Q: The target is a PA2169 family four-helix-bundle protein from Methylococcaceae: MTNEETISVLNDLIEVSKDGEREFHDCAEEVTDPELLNFFTKTSQRCAEGAAMLQEQVRRLGGEPETEGSFSGAAHRMWVNLKSAVTGADKTSILKECERGEQHAVEAYEKALQEDLPPDVREMVEMQHNGVIANMERVHTLLQGQMQQ

The starting binder is this nanobody: QVQLVETGGGLVQPGGSLRLSCTASGFFFELYSMNWVRQAPGKGLEWLSGISGIAGITYYADSVKGRFTISRDNAKNTLYLQMNSLQPDDTAVYFCAKSIPGARPGELPLSAIDYWGQGTQVTVSS

Modelled complex:
């Protein structure tokens, strides 16, 4: 893989991470449930830290890192749906929309890891992918707790 | 508890086709790569194919590329293997297998599989 190809893959992940950072932060400012507040706050921080790590790798490869999210099409609809559910303050609805949002992040990491990334880059992307999976599993656990009532 | 149950094995003539299914329970199916692995009589395990969880990216061993097609239905927690142009040396027990968290299909040793089905017998014979 060329440096340009690697930079393109990393910038796609940066866009996803910057979208998550902003959107989960906005949700944290509106939600009142302590468990959801903790989840949104920590997930936003993970996204910001993940983006910063990816941006550093882009710079090391001689590229210009993305600094903004893209918020295109289907991704935009998912974030709009999450924010609407937060405003509605229905915990089950909020968790279902979180699940959809996190599925988008998992999919982006699966696609990035399909590429023949340089070993150091691959290791970092794998670590972040594991983090997104763990976060998705937490959402599933919280949702199961709600639906057993 | 994780459970993987294969169905669809049986006896088929050379050149024939079979479709294997694997129903999964006890874990969040869509988060994990899934695999098909076979064991021919008197031989070791041979990884055949894998598929990623959400994006559905497929991987194949050279021995089955072009003849076998892996797919999954996350809404039904089901993994599939369509096997075409079957030959006698395809005779084996076929296993459904779940990858450990974060593992990509086709790139890792069989030790990256944490759960196995009991297998289904496929016999290709005239």
């Amino acid at each position: 893989m060329t440096n340009e190809e690697t930079i393109s893959v990393l910038n796609d992940l940066i866009e996803v991470s910057k979208d998550g950072e902003r959107e989960f932060h906005d949700c944290a400012e509106e939600v009142t449930d302590p468990e959801l507040l903790n989840f949104f706050t920590k997930t936003s921080q993970r996204c910001a830290e993940g983006a910063a790590m990816l941006q550093e790798q882009v710079r090391r490869l001689g590229g210009e890192p993305e600094t903004e999210g893209s918020f295109s099409g289907a991704a935009h609809r998912m974030w709009v749906n999450l924010k609407s559910a937060v405003t509605g303050a229905d915990k089950t609805s909020i968790l279902k929309e979180c699940e959809r949002g996190e599925q988008h992040a998992v999919e982006a990491y699966e696609k990035a890891l399909q590429e023949d990334l340089p070993p150091d880059v691959r290791e970092m992307v794998e670590m972040q992918h594991n983090g997104v999976i763990a976060n998705m599993e937490r959402v599933h656990t919280l949702l199961q707790g709600q639906m057993q009532q | 508890q994780v459970q993987l149950v294969e169905t669809g094995g049986g006896l088929v003539q050379p050149g024939g086709s079979l479709r294997l299914s694997c129903t999964a329970s006890g874990f969040f199916f869509e988060l994990y790569s899934m695999n098909w692995v076979r064991q021919a009589p008197g031989k070791g395990l041979e990884w055949l194919s894998g598929i990623s969880g959400i994006a559905g990216i497929t991987y194949y061993a050279d021995s089955v590329k072009g003849r076998f097609t892996i797919s999954r239905d996350n809404a039904k927690n089901t993994l599939y293997l369509q096997m075409n142009s079957l030959q006698p040396d395809d005779t084996a027990v076929y296993f459904c297998a779940k990858s450990i968290p974060g593992a990509r299909p086709g790139e890792l040793p069989l030790s990256a599989i944490d759960y196995w089905g009991q297998g289904t017998q496929v016999t290709v014979s005239s």

A: All structures and binding outcomes here are computed predictions, not laboratory measurements.

Q: Numbering each chain sequentially, what does Ser52→Tyr/Ile54→Tyr/Ile57→Arg do to the binder?

A: These CDR2 residues surround target Glu110, which hydrogen-bonds to Ser52 and the Ile54 backbone. Ile54 also touches target Val106 and Glu107, and Ile57 target Lys111 and Gln114. The predicted loss is large, with no reliable pose. Bulkier residues may crowd this closely fitted loop.

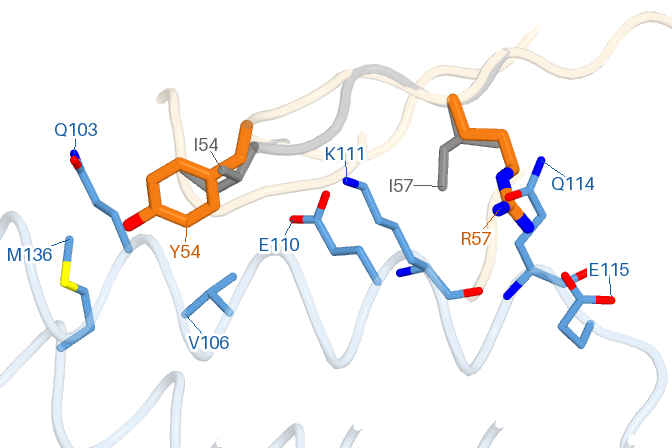
Ile54→Tyr/Ile57→Arg overlaid on the parent pose, with old side chains gray, new ones orange and target residues, including Val106 and Glu110, blue. The close-ups each come from a single predicted structure, whose polar contacts are dashed; the text counts only contacts that most of the models share.

Q: What about Phe28→Leu/Tyr32→Leu/Ile54→Val/Ile57→Thr?

A: Besides the isoleucine contacts, this involves CDR1, where Phe28 rests against target His140 and Gln144, and Tyr32 hydrogen-bonds to target Glu137. The variant is predicted to impair binding severely and cannot be placed confidently. Shrinking all four side chains probably sacrifices contact in both loops.

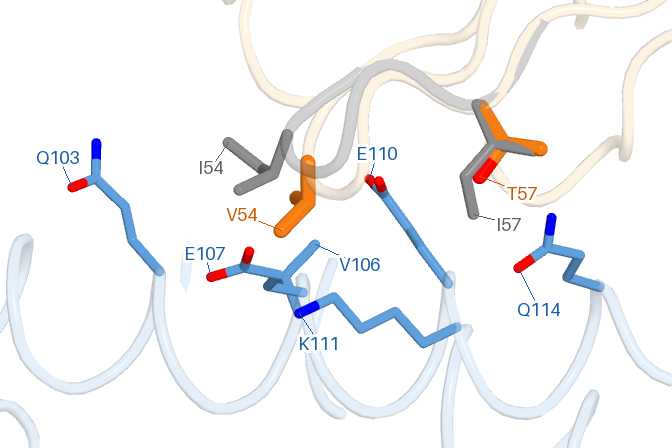
Ile54→Val/Ile57→Thr overlaid on the parent pose, near target Val106, Glu110 and Lys111.

Q: And Glu30→Met alone?

A: Binder Glu30 sits near another negative charge, target Glu99. Replacing it brings a predicted gain, making this the parent sequence. Met30 and Ile54 now both lie against target Gln103, and Phe28 trades target Gln144 for Met136. Relief of charge repulsion is a likely reason, perhaps helped by the new packing.

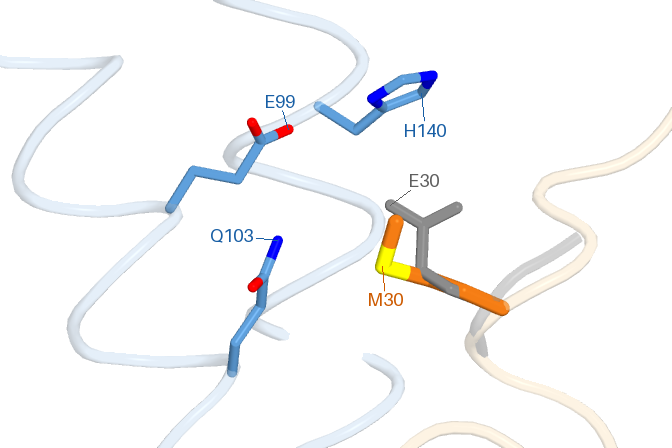
Glu30→Met with target Glu99, Gln103 and His140.

Q: How does Leu31→Tyr/Ile57→Val/Arg104→Glu fare?

A: Leu31 nestles against target Val106, Met136 and Glu137, Ile57 against target Lys111 and Gln114, and CDR3's Arg104 against target Arg122. The predicted effect is strongly negative, and no dependable pose emerges. Tyrosine may not fit leucine's largely nonpolar site, though its effect is not isolated.

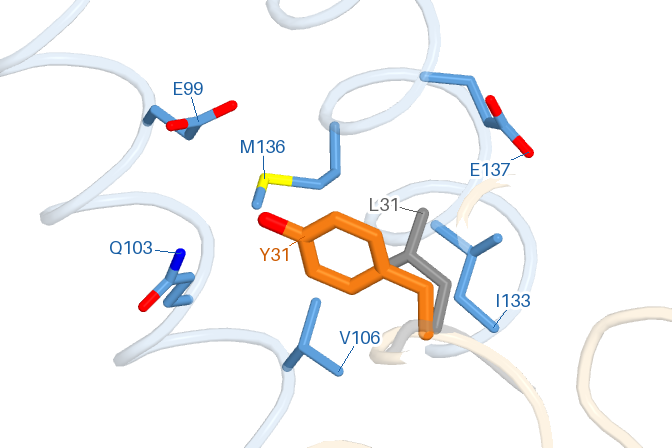
Leu31→Tyr overlaid on the parent pose, near target Val106, Met136 and Glu137.

Q: What happens with Ser52→Thr/Tyr59→Arg/Gly102→Ser/Glu107→Leu?

A: Ser52 hydrogen-bonds to target Glu110, Tyr59 grazes target Gln114, and the Gly102 backbone bonds to target Asn130. Binder Glu107 has no lasting contact. The combination is predicted to improve binding and is carried forward. Thr52 keeps the Glu110 bond, while Ser102 rests on target Glu126 and hydrogen-bonds to its backbone and to Asn130. Serine's small polar side chain plausibly anchors CDR3, although the other substitutions may contribute.

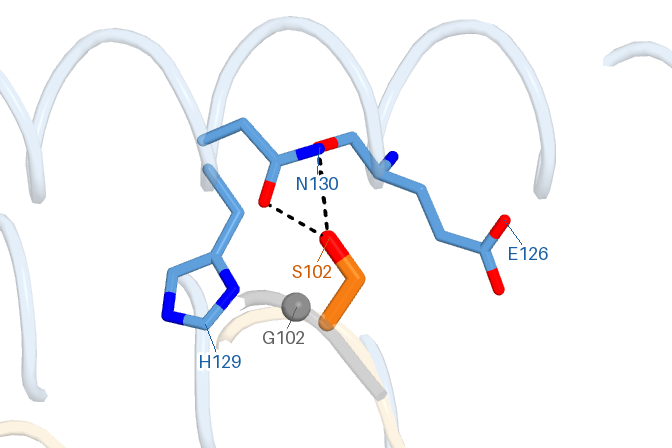
Gly102→Ser with target Glu126, His129 and Asn130.

Q: What about Met30→Tyr/Gly53→His/Arg104→Glu?

A: Met30 touches target Gln103, Gly53 brushes target Glu110, and Arg104 bonds to the backbone of target Glu115 while lying beside Arg122. A large predicted loss follows, without a trustworthy pose. One possibility is that histidine needs room where glycine lets the loop approach the helix.

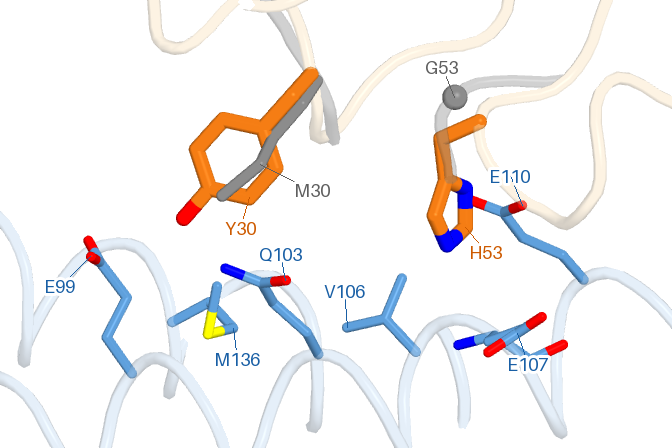
Met30→Tyr/Gly53→His overlaid on the parent pose, near target Gln103 and Glu110.

Q: And Ser99→Asp/Ser102→Gly/Ser111→Gly, all in CDR3?

A: Only Ser102 steadily engages the target, at Glu126 and Asn130. This variant is predicted to be deleterious. Gly102 merely skims the surface, so the missing hydrogen bonds are a likely cause, though the other substitutions could alter the loop's shape.

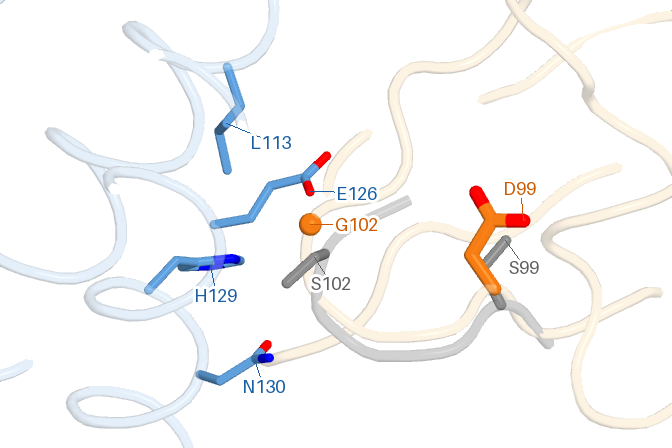
Ser99→Asp/Ser102→Gly with target Glu126, His129 and Asn130.

Q: What does Met30→Arg/Thr52→Ser/Arg59→Tyr/Ser102→Gly do?

A: On the target, Met30 meets Gln103, Thr52 bonds to Glu110, Arg59 grazes Gln114, and Ser102 holds Glu126 and Asn130. The predicted effect is negative. Arg30 forms a salt bridge with target Glu99 and a hydrogen bond to Gln103, but Gly102 again lacks serine's bonds. An attractive charge pair apparently cannot offset what is given up elsewhere.

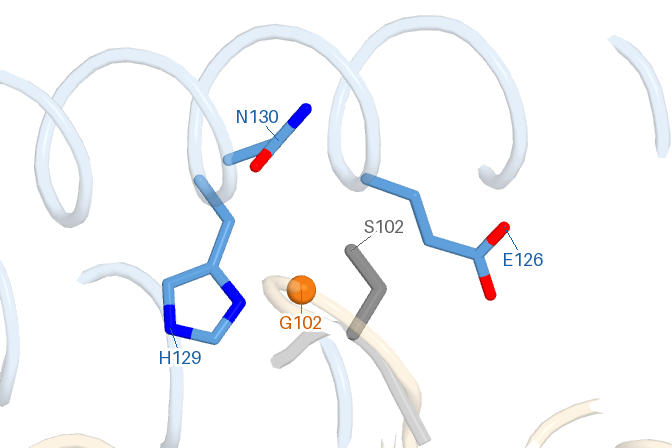
Ser102→Gly with target Glu126, His129 and Asn130.

Q: How about Ile100→Arg/Leu108→Asp/Ala112→Gly?

A: None of these CDR3 residues consistently touches the target. The variant is predicted to be beneficial and becomes the parent sequence. The replacements make no steady contact either, and Arg104 loses its bond to target Glu115, so the contacts do not explain the gain.

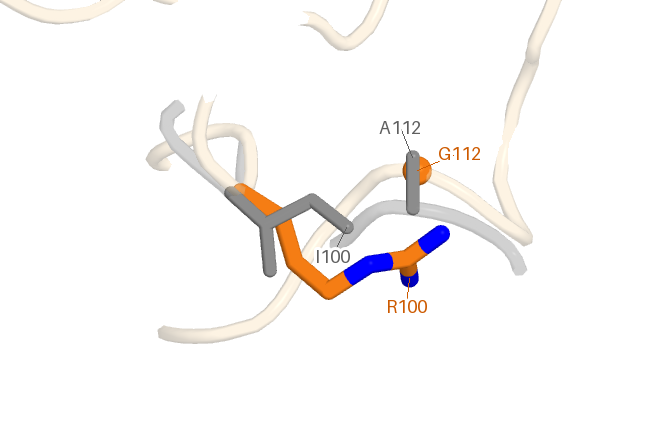
Ile100→Arg/Ala112→Gly, with no target residue close enough to draw.

Q: What comes of Phe28→Tyr/Gly53→His/Ala55→Asp?

A: Phe28 lies against target Glu99, Met136, Glu137 and His140. Gly53 brushes target Glu110, while Ala55 bonds to it through the backbone and touches target Lys111. The predicted loss is large, and the pose is uncertain. Added bulk and a negative charge beside Glu110 could both disturb CDR2.

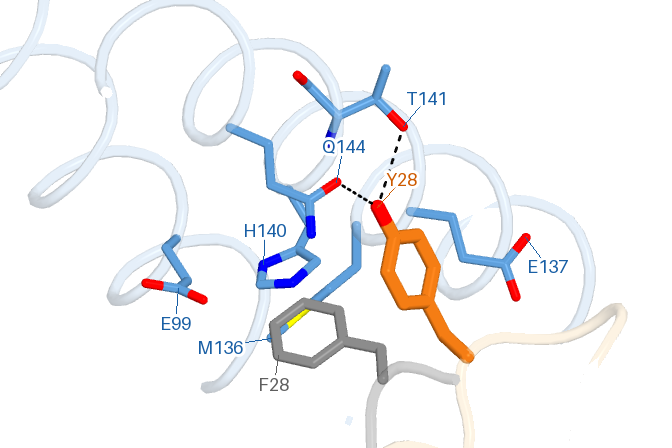
Phe28→Tyr with target Glu99, Met136, Glu137 and His140.

Q: And Met30→Glu/Thr52→Trp/Ile57→Asn?

A: Met30 contacts target Gln103, Thr52 now only grazes target Glu110 and Gln114, and Ile57 leans on target Lys111 and Gln114. The variant is predicted to be neutral, so the parent sequence stays. Trp52 covers target Glu110, Leu113 and Gln114, while Asn57 hydrogen-bonds to Gln114 and Glu30 to Gln103. The new CDR2 contacts may balance a cost of restoring glutamate.

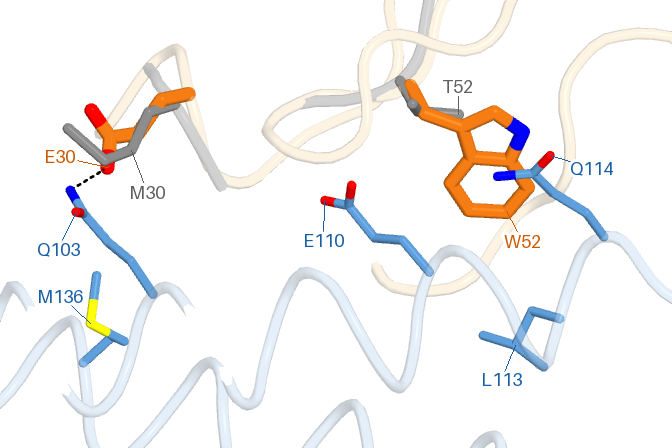
Met30→Glu/Thr52→Trp with target Gln103, Glu110, Leu113 and Gln114.

Q: What about Leu31→Phe/Tyr32→Glu/Ile54→Tyr/Arg59→Gly?

A: Leu31 and Ile54 share target Val106, Tyr32 touches target Ile133 and bonds to Glu137, and Arg59 now bonds to target Gln114. This set is predicted to be strongly deleterious and yields no convincing pose. The aromatic rings may crowd Val106, and Glu32 could repel Glu137.

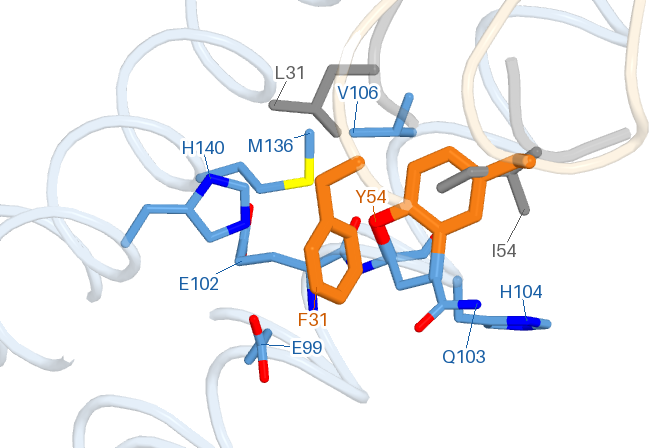
Leu31→Phe/Ile54→Tyr overlaid on the parent pose, near target Gln103, Val106 and Met136.

Q: How does Phe28→Tyr/Tyr32→Asn/Pro101→Asn/Ser102→Gly fare?

A: Phe28 and Tyr32 both meet target Glu137, Pro101 lightly touches target Asn130, and Ser102 bonds to target His129 and Asn130. The predicted effect is strongly negative. Tyr28 keeps most of its packing and bonds to target Glu99, but Asn32 loses steady contact, and Asn101 and Gly102 only skim the target. Weakening the hold of CDR1 and CDR3 together probably explains the loss.

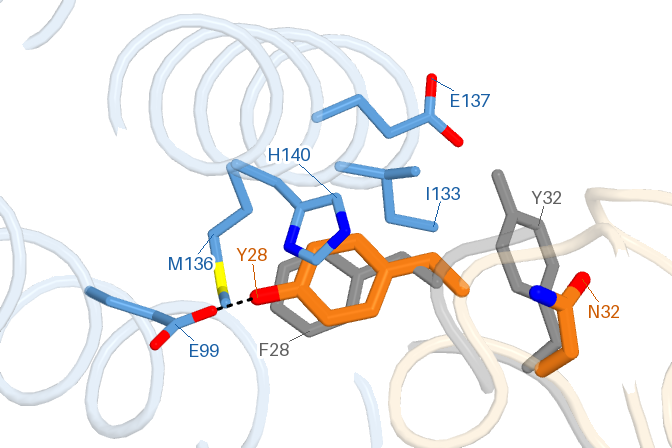
Phe28→Tyr/Tyr32→Asn with target Glu99, Ile133, Glu137 and His140.

Q: What happens with Arg104→Ala/Pro109→Gly?

A: Arg104 presses against target Leu113 and the similarly charged Arg122, while Pro109 has no lasting contact. There is a predicted gain, and both substitutions are kept. Ala104 and Thr52 settle against target Gln114, and Ser102 regains its bond to the backbone of target Glu126. Removing repulsion between the arginines may help, as may a loop adjustment from Gly109. The earlier variants with Glu104 also remove that repulsion, but their other substitutions could mask any benefit.

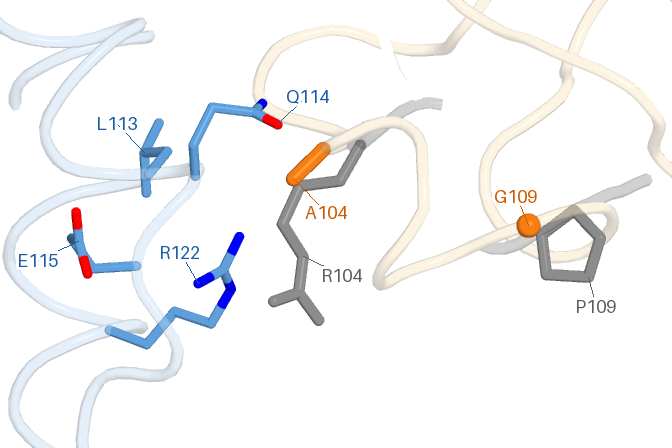
Arg104→Ala/Pro109→Gly with target Leu113, Gln114 and Arg122.

Q: And Tyr32→Ile/Thr52→Ser/Gly53→His/Gly56→Asp?

A: Tyr32 bonds to target Glu137. Thr52 and the Gly53 backbone bond to target Glu110, which Gly56 grazes. The variant is predicted to impair binding greatly, leaving no reliable pose. Isoleucine lacks tyrosine's hydroxyl, and His53 and Asp56 may respectively crowd and repel Glu110.

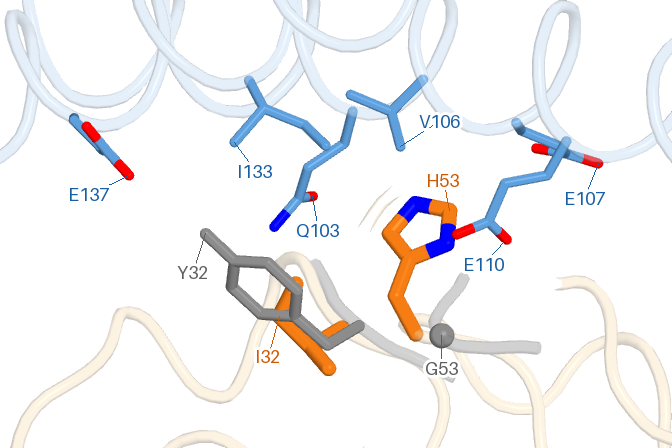
Tyr32→Ile/Gly53→His with target Glu110, Ile133 and Glu137.

Q: Which design is best overall?

A: The parent sequence that gained Arg104→Ala/Pro109→Gly, with a large predicted gain over the start. It also carries Glu30→Met, Ser52→Thr/Tyr59→Arg/Gly102→Ser/Glu107→Leu and Ile100→Arg/Leu108→Asp/Ala112→Gly.

Its sequence is: QVQLVETGGGLVQPGGSLRLSCTASGFFFMLYSMNWVRQAPGKGLEWLSGITGIAGITRYADSVKGRFTISRDNAKNTLYLQMNSLQPDDTAVYFCAKSRPSAAPGLDGLSGIDYWGQGTQVTVSS

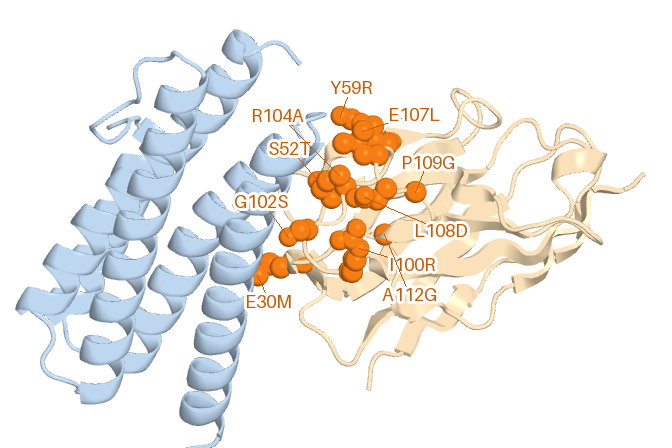
The final complex, with the target pale blue, the binder pale orange and side chains that differ from the start as orange spheres.

Q: What does this target want from a binder?

A: In CDR1, the predictions favor nonpolar Phe28 and Leu31 around target Met136, Tyr32 bonding to target Glu137, and uncharged Met30 against target Gln103. In CDR2, they favor a compact loop holding target Glu110 through the Thr52 hydroxyl and the backbones of Gly53, Ile54 and Ala55, with Ile54 and Ile57 packing on either side. Positions 52 and 57 show some latitude. In CDR3, they favor small residues: Ser102 bonding to target Glu126, His129 and Asn130, and uncharged Ala104.

They disfavor like charges near target Glu99, Glu110, Arg122 and Glu137, bulky rings at binder positions 31, 53 and 54, and losing Tyr32 or Ser102. Only Glu30→Met is assessed alone, so the other preferences are inferred from combinations.